Fitting a helical minibinder to a bacterial thioredoxin domain-containing protein

This site poses a problem of mixed chemistry: proline, isoleucine and aromatic side chains lie among charged groups and loop backbone. A binder has to cover the greasy parts without depriving the polar ones of partners. The target was a bacterial thioredoxin domain-containing protein, and the binder had 80 residues. All structures were computed, and every effect described is a prediction rather than a measurement.

Target sequence: MKYLKILLALVLLSIETQAQKIEDFTLLSVTDKSTFTLSKSKGKYVALHFLLKTECPYCIRHTSEYFEKANSLQNVIQVFIKPDEEKEIKEWVSKLKSSNSLPIYQDLNAKLADQFKIPNGYQFHGQVVHYPAMILLNENGEVVFRYIGKNNSDRFSFDQLKAKIVELDGLK

Starting binder: NDLEKLDALDLYDVMFDADDDGDSALYDAAFDEVFRQVQALADDKPAMLKGLINMMMVVQDKSPAHYQKAEALYDEVEAQ

A model of the two together, with the target as the first chain:
Amino acid sequence: MKYLKILLALVLLSIETQAQKIEDFTLLSVTDKSTFTLSKSKGKYVALHFLLKTECPYCIRHTSEYFEKANSLQNVIQVFIKPDEEKEIKEWVSKLKSSNSLPIYQDLNAKLADQFKIPNGYQFHGQVVHYPAMILLNENGEVVFRYIGKNNSDRFSFDQLKAKIVELDGLK
Amino acid sequence: NDLEKLDALDLYDVMFDADDDGDSALYDAAFDEVFRQVQALADDKPAMLKGLINMMMVVQDKSPAHYQKAEALYDEVEAQ
Repeated sequence: MKYLKILLALVLLSIETQAQKIEDFTLLSVTDKSTFTLSKSKGKYVALHFLLKTECPYCIRHTSEYFEKANSLQNVIQVFIKPDEEKEIKEWVSKLKSSNSLPIYQDLNAKLADQFKIPNGYQFHGQVVHYPAMILLNENGEVVFRYIGKNNSDRFSFDQLKAKIVELDGLK
Repeated sequence: NDLEKLDALDLYDVMFDADDDGDSALYDAAFDEVFRQVQALADDKPAMLKGLINMMMVVQDKSPAHYQKAEALYDEVEAQ
């Protein structure tokens, strides 16, 4: 009885997020005019990176790491998302130092971030914005993992994503 | 000092690595160099204000003292 309750508690603690089907959406890239449509990504994982508005040096470091290492995780489509106007995103992209650039998608006014229920209320120099986040979708377009940063410096690293993918693949 | 050869984004990476390593002396030195470079933008008020906002965003969850230093200059420049 005692060990069964402990085992059930450990199992419940390991089940953080139930799979969730997501309504299809399309994002437009500011950098190369390509599109990302969720329904066209079936068969691969999708990592949605919800970046912060405007000048965000932690976003630059995060995105540059992913750009540099992307080839070592080819079963995951990396989708970097900013809520800014097109001009602001283009200026921000010019600061990226990676030789392997990926498209930067616009979620103007963070509408998609709201649909994914990413928390708002982060104070960001006179504005209230959403927290930085990464939402991981499986090959069927279902949410299987959510990482919500506690603050601007709290990001899900590339190595953490690789480890998460190994874990998820091991559950199949 | 080799920090002065780095642009602001490289200096932020130095700060991020120094923070991860617990190297407060390097963190402070890199912050001071970013602050000096932003002050050198004195003839370009929009660029200077953007630089100060970036500095505040980097340190707001890490160092109240650095935040207050950047905020004080931001308020001074904005009032001009």

Replacements were always in the binder, and each candidate was built on, and compared with, the best design so far.

1. Asp20→Glu + Lys50→Phe changed salt bridges to the target's Arg61 (from helix 1) and Glu91 (from helix 3). Honestly, this mutant looked like a big step backward in predicted binding. Glu20 kept its bridge, but Phe50 found no stable partner and the binder's Ile53 left target His125. Trading an ion pair for an unused ring may have been the cost.

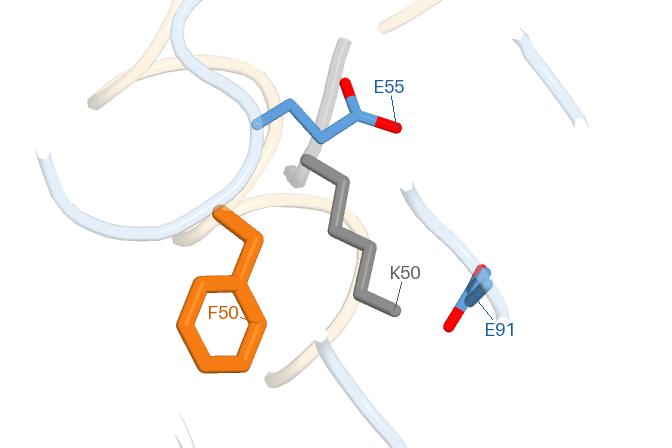
Lys50→Phe near target Glu55 and Glu91, with the old side chain gray, the new one orange and target residues blue. The close-ups each come from a single predicted structure, whose polar contacts are dashed; the description keeps to bonds found in a majority of the models.

2. Val58→Trp + Gln60→Phe + Asp61→Thr altered the end of helix 3 and the following loop. Val58 had rested on target Pro57 and Tyr58, Gln60 hydrogen-bonded to target Tyr122, and Asp61 touched target Asn151. The computed call on binding was strongly unfavorable. No reliable docking emerged, so crowding by the new rings is only a guess.

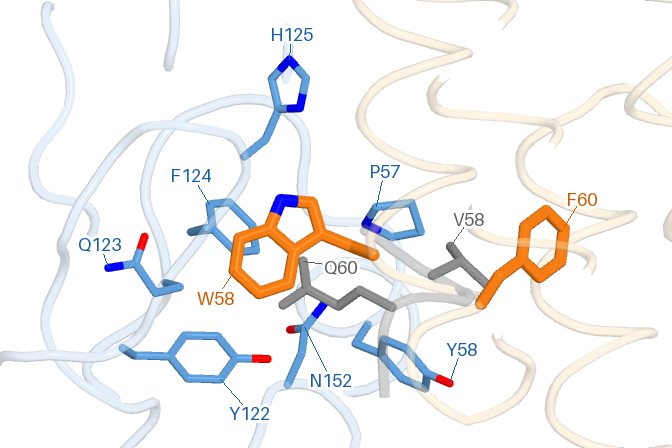
Val58→Trp and Gln60→Phe overlaid on the earlier pose, near target Pro57, Tyr58 and Tyr122.

3. Asn54→Ala + Val58→Ile changed helix 3 residues lying against the target's Glu55 and its Pro57 and Tyr58, respectively. Here, predicted binding got much worse. The placement was again uncertain. Position 58 may have little room beyond valine, though neither larger residue was tried alone.

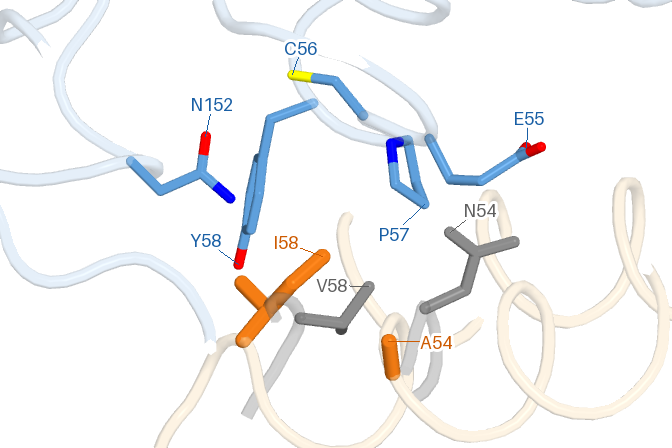
Val58→Ile and Asn54→Ala overlaid on the earlier pose, near target Glu55, Pro57 and Tyr58.

4. Tyr12→Phe + Met57→Phe + Gln60→Glu involved residues touching target Pro57, Phe124 and Tyr122, respectively. Probably, this left the binder holding on about as tightly in the model. Those contacts survived and Phe57 also reached target Thr54 and Val129, while the binder's Asp20 lost its salt bridge. Gains and losses may have cancelled, and the starting design stayed.

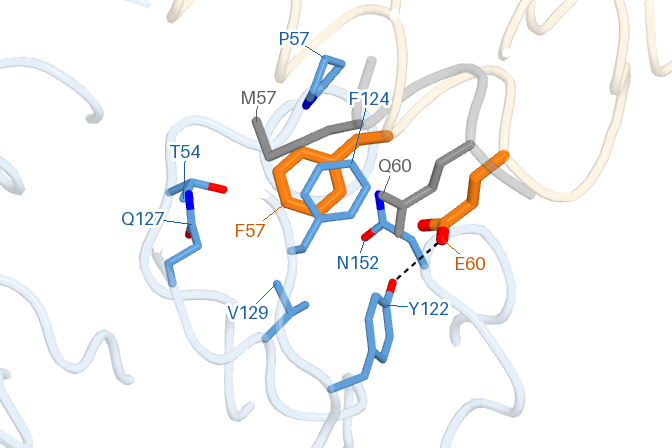
Met57→Phe and Gln60→Glu with target Thr54, Tyr122, Phe124 and Val129.

5. Leu9→Ala + Lys62→Pro replaced a helix 1 leucine nestled against target Ile60 and Lys95, and a loop lysine grazing target Tyr58 and Ser153. This likely made a far looser binder, going by the prediction. Ala9 lost contact, Pro62 met target Tyr122, and the binder shifted position. A missing hydrophobic anchor or a stiffened loop could be responsible.

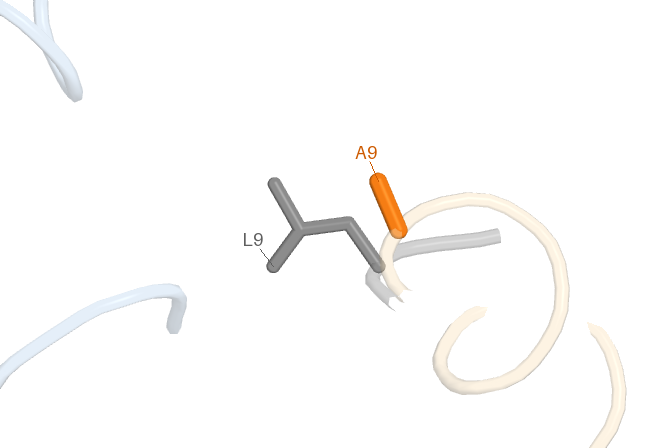
Leu9→Ala, with the old binder overlaid on the new pose and no target residue close enough to draw.

6. Met56→Asn + Met57→Glu swapped helix 3 methionines lying on target His125 and Phe124. The prediction was that this may render the binder more potent, and it became the best design so far. Asn56 had no lasting contact, while Glu57 stayed on Phe124 and hydrogen-bonded to the backbone of target Cys56. A carboxylate suits an exposed backbone NH, which may explain the gain, but the replacements were not separated.

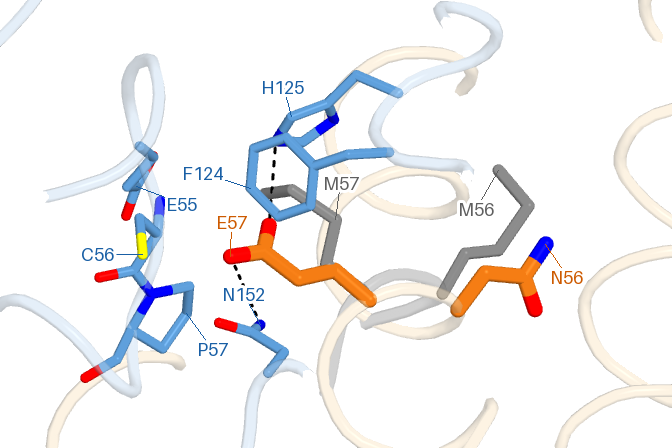
Met57→Glu and Met56→Asn with target Cys56, Phe124 and His125.

7. Asn54→His + Asp61→Tyr replaced an asparagine that now hydrogen-bonded to target Glu55, and the loop aspartate on target Asn151. Honestly, the modelled mutant looked like a major step backward. Both rings made contact, His54 also reaching target Pro57, but the hydrogen bond vanished. Small polar groups may fit these loops better.

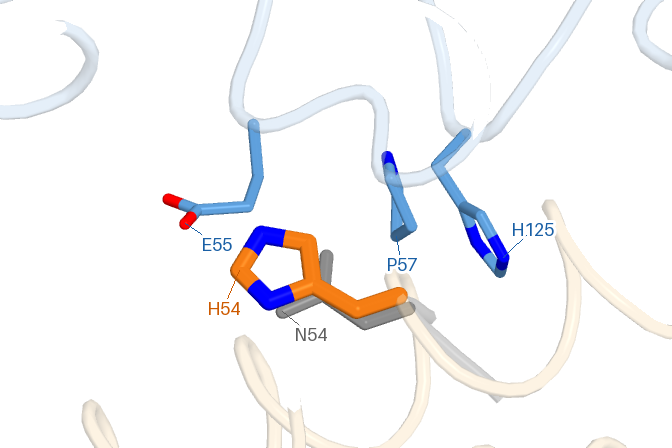
Asn54→His with target Glu55, Pro57 and His125.

8. Leu9→Ser + Lys50→Asn removed the leucine on target Ile60 and Lys95, along with a lysine now close to the like charge of Lys95. The predicted effect on binding was unfavorable. Ser9 only brushed target Lys95 and Lys97, and Asn50 hardly reached target Glu55. Lost packing apparently outweighed any relief from repulsion.

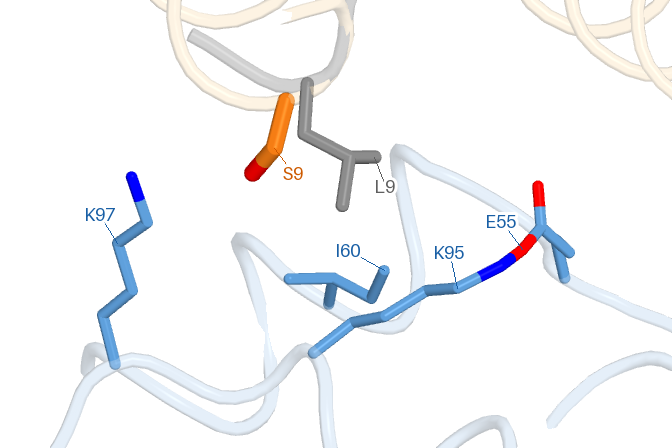
Leu9→Ser with target Ile60, Lys95 and Lys97.

9. Leu9→Tyr + Asp10→Ser + Phe16→Leu changed the same leucine, a salt bridge to target Lys97, and a ring covering target Pro57, Tyr58 and Arg61. When it came to this trio, computed binding got worse. Tyr9 added hydrogen bonds to target Glu55 and Lys95, but Ser10 lost the bridge and Leu16 missed Pro57. Exposed hydrogen bonds compete with water and perhaps could not repay those losses.

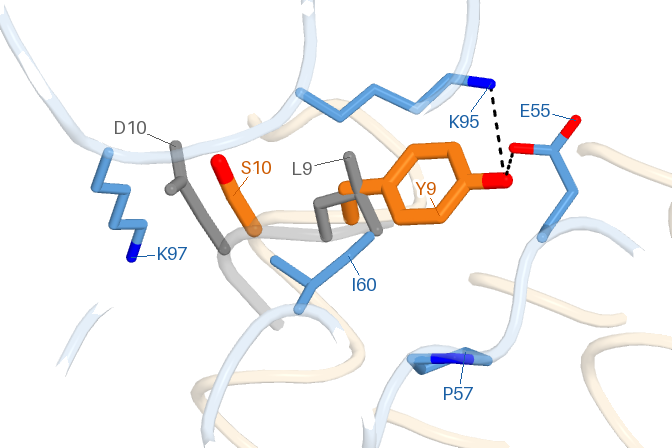
Leu9→Tyr and Asp10→Ser with target Glu55, Lys95 and Lys97.

10. Asp13→Phe + Phe16→Met replaced the helix 1 aspartate bridging target Arg61 and Lys97, and the ring over target Pro57, Tyr58 and Arg61. Probably, predicted binding stayed about as tight, so the pair was not adopted. Phe13 lay against target Ile60, Arg61 and Lys97, and Met16 kept the old ring's partners. Packing seemed to trade evenly for ion pairing.

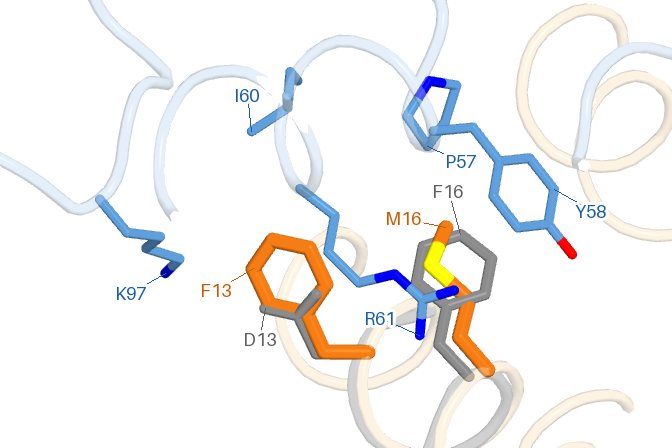
Phe16→Met and Asp13→Phe with target Pro57, Tyr58, Ile60, Arg61 and Lys97.

11. Phe16→Gln + Asp17→Ile + Asn54→Ser changed that same ring, a salt bridge to target Arg61, and the hydrogen bond to target Glu55. The modelled result was likely a looser binder. Gln16 hydrogen-bonded to target Tyr58 and Ser153 instead of covering Pro57, Ile17 found no partner, and Ser54 merely touched Glu55. Any of these losses could have mattered.

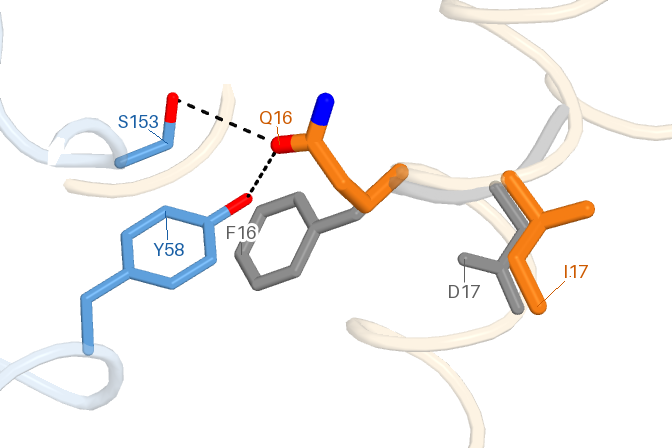
Phe16→Gln and Asp17→Ile near target Tyr58 and Ser153, with the old binder overlaid on the new pose.

12. Tyr12→Ala + Asp13→Phe + Phe16→Met repeated candidate 10 while also trimming a tyrosine that leaned on target Pro57. This was predicted to render the binder more potent, and it became the best design so far. Ala12 and Met16 touched Pro57, now joined by Phe13 and the binder's Leu9. The comparison with candidate 10 isolated Tyr12→Ala as helpful in this background, probably by letting its neighbors close around the proline.

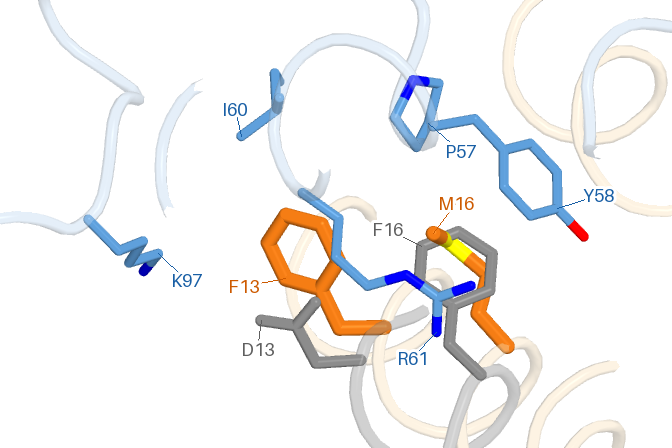
Phe16→Met and Asp13→Phe with target Pro57, Tyr58, Ile60, Arg61 and Lys97.

13. Phe13→Tyr + Asp61→Asn + Glu71→Ile altered the ring on target Pro57, Ile60 and Lys97, an aspartate now hydrogen-bonded to target Tyr122, and a helix 4 residue skimming target His125. Honestly, the prediction looked like a step backward. Ile71 reached target Phe124, but Tyr13 and the binder's Leu9 left Pro57, and Asn61 lost the hydrogen bond. Even conservative swaps seemed to disturb the fit.

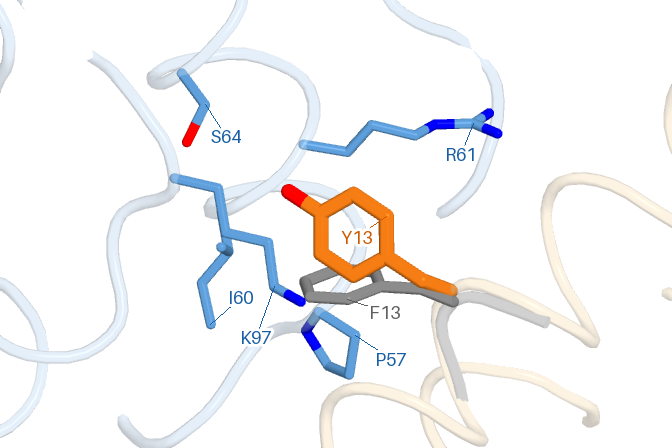
Phe13→Tyr with target Pro57, Ile60, Arg61 and Lys97.

14. Pro46→Ala + Ile53→Leu + Asn56→Met changed a helix 3 proline without a regular partner and two residues that by now both touched target His125. The computed call was unfavorable. Leu53 and Met56 each added target Phe124, yet the binder's Glu57 left target Pro57, and its Gln60 and Asp61 lost hydrogen bonds to the target's Gln123 backbone and Tyr122. The new packing may have displaced the helix.

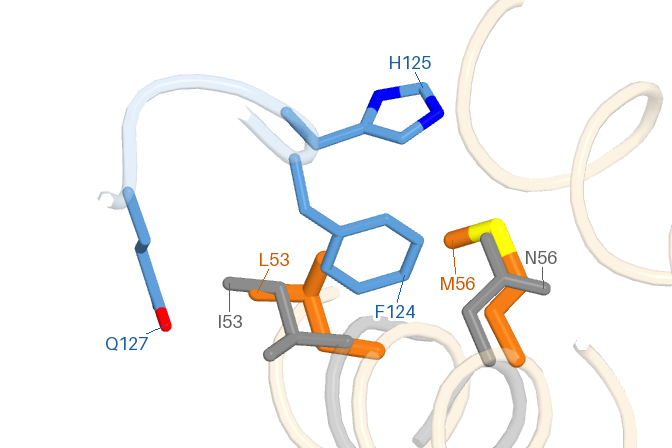
Ile53→Leu and Asn56→Met with target Phe124, His125 and Gln127.

15. Phe13→Asp + Met16→Phe + Ile53→Tyr reverted two residues around target Pro57 and enlarged one on target His125. With these, predicted binding got much worse. Asp13 regained its salt bridges and Tyr53 added target Phe124, but the binder's Ala12 and Glu57 came off Pro57. Alanine at 12 may depend on the neighbors it arrived with, although Tyr53 could also have hurt.

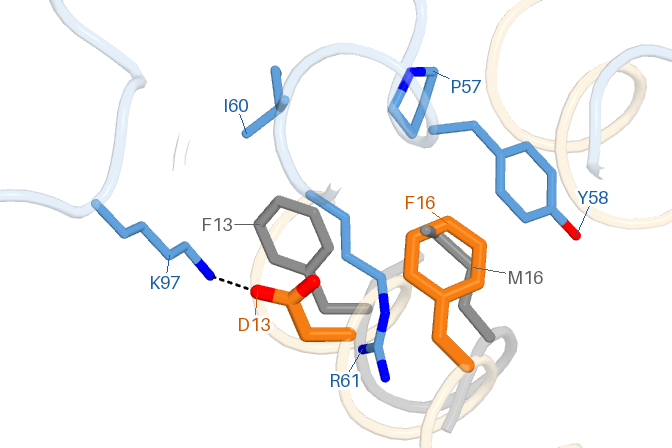
Met16→Phe and Phe13→Asp with target Pro57, Tyr58, Arg61 and Lys97.

16. Leu9→Phe + Phe13→Asp + Asp20→Met replaced two residues on target Pro57 and Ile60, plus a salt bridge to target Arg61. Probably, this left the modelled binder holding far less tightly. Phe9 kept only target Lys95, Asp13 paired with Arg61, and Met20 scarcely reached it. Uncovering the hydrophobic patch was a plausible cause.

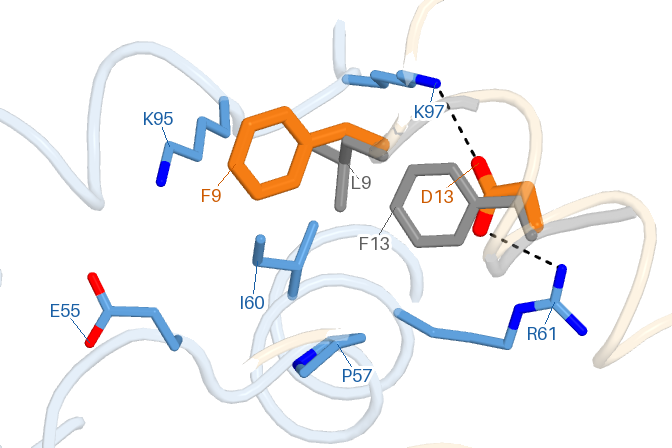
Phe13→Asp and Leu9→Phe with target Pro57, Ile60, Arg61 and Lys95.

17. Met48→Gln + Asn56→Met paired a helix 3 position lacking stable target contact with the asparagine on target His125. This likely made a looser binder, as computed. Gln48 stayed uninvolved and Met56 spread onto target Phe124. The binder's Ile53, Glu57 and Gln60 lost their holds on target His125, Pro57 and the Gln123 backbone, respectively, suggesting that methionine crowded them.

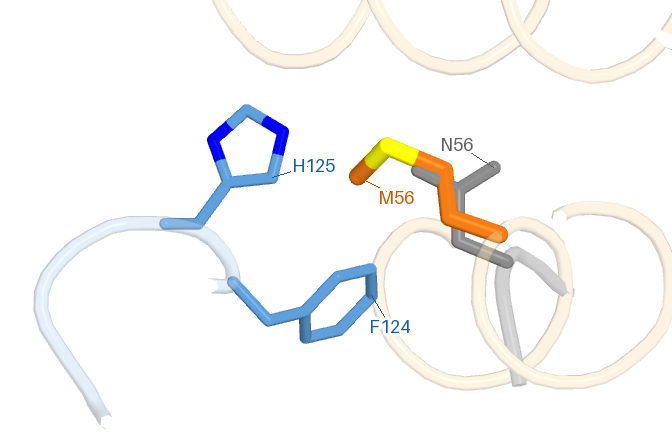
Asn56→Met with target Phe124 and His125.

18. Asn56→Met + Val59→Ala combined the same replacement beside target His125 with one at another helix 3 position lacking a steady partner. The prediction was that this may render the binder less potent. Met56 again reached target Phe124, Ala59 made no regular contact, and the losses of candidate 17 recurred. With the same outcome in three different combinations, Met56 was the likely cause.

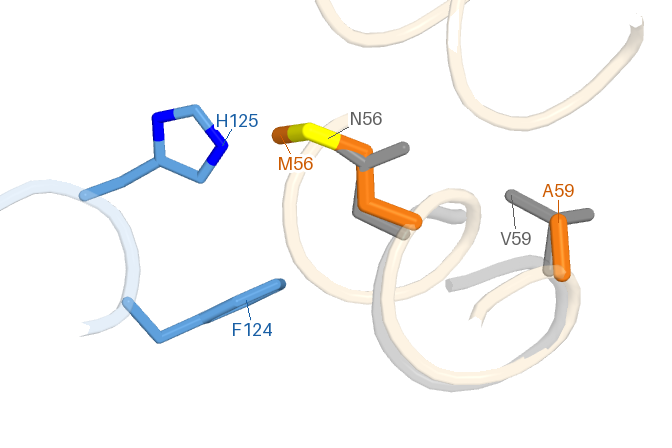
Asn56→Met and Val59→Ala with target Phe124 and His125.

Candidate 12 was the best overall, carrying Tyr12→Ala + Asp13→Phe + Phe16→Met + Met56→Asn + Met57→Glu. Its interface was confidently modelled, and its predicted binding was far better than the starting design's.

Final binder: NDLEKLDALDLAFVMMDADDDGDSALYDAAFDEVFRQVQALADDKPAMLKGLINMNEVVQDKSPAHYQKAEALYDEVEAQ

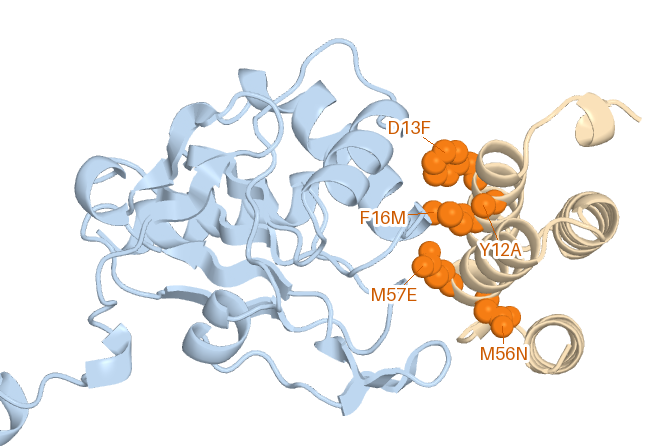
The final complex, with the target pale blue, the binder pale orange and the side chains that differ from the start as orange spheres.

For this target, the predictions favored close hydrophobic cover of its Pro57, Tyr58 and Ile60. The binder supplied that with Leu9, Phe13, Met16 and a compact Val58, with a small Ala12 apparently making room. Around this patch, the favored design kept acids at binder positions 10, 17 and 20 for target Lys97 and Arg61, and Lys50 for target Glu91.

Along the target's loops and strand, the predictions mostly favored polar binder side chains: Asn54 beside target Glu55, Glu57 at the Cys56 backbone, and Gln60 and Asp61 at Tyr122, with Ile53 and a short Asn56 against His125. They argued against methionine at binder position 56, extra bulk at 53 or 58, smaller or aromatic residues at 9, and aspartate at 13 once 12 was alanine. Most of those warnings came from combined replacements, so they remain inferences, but extra contacts on target Phe124 repeatedly failed to improve predicted binding.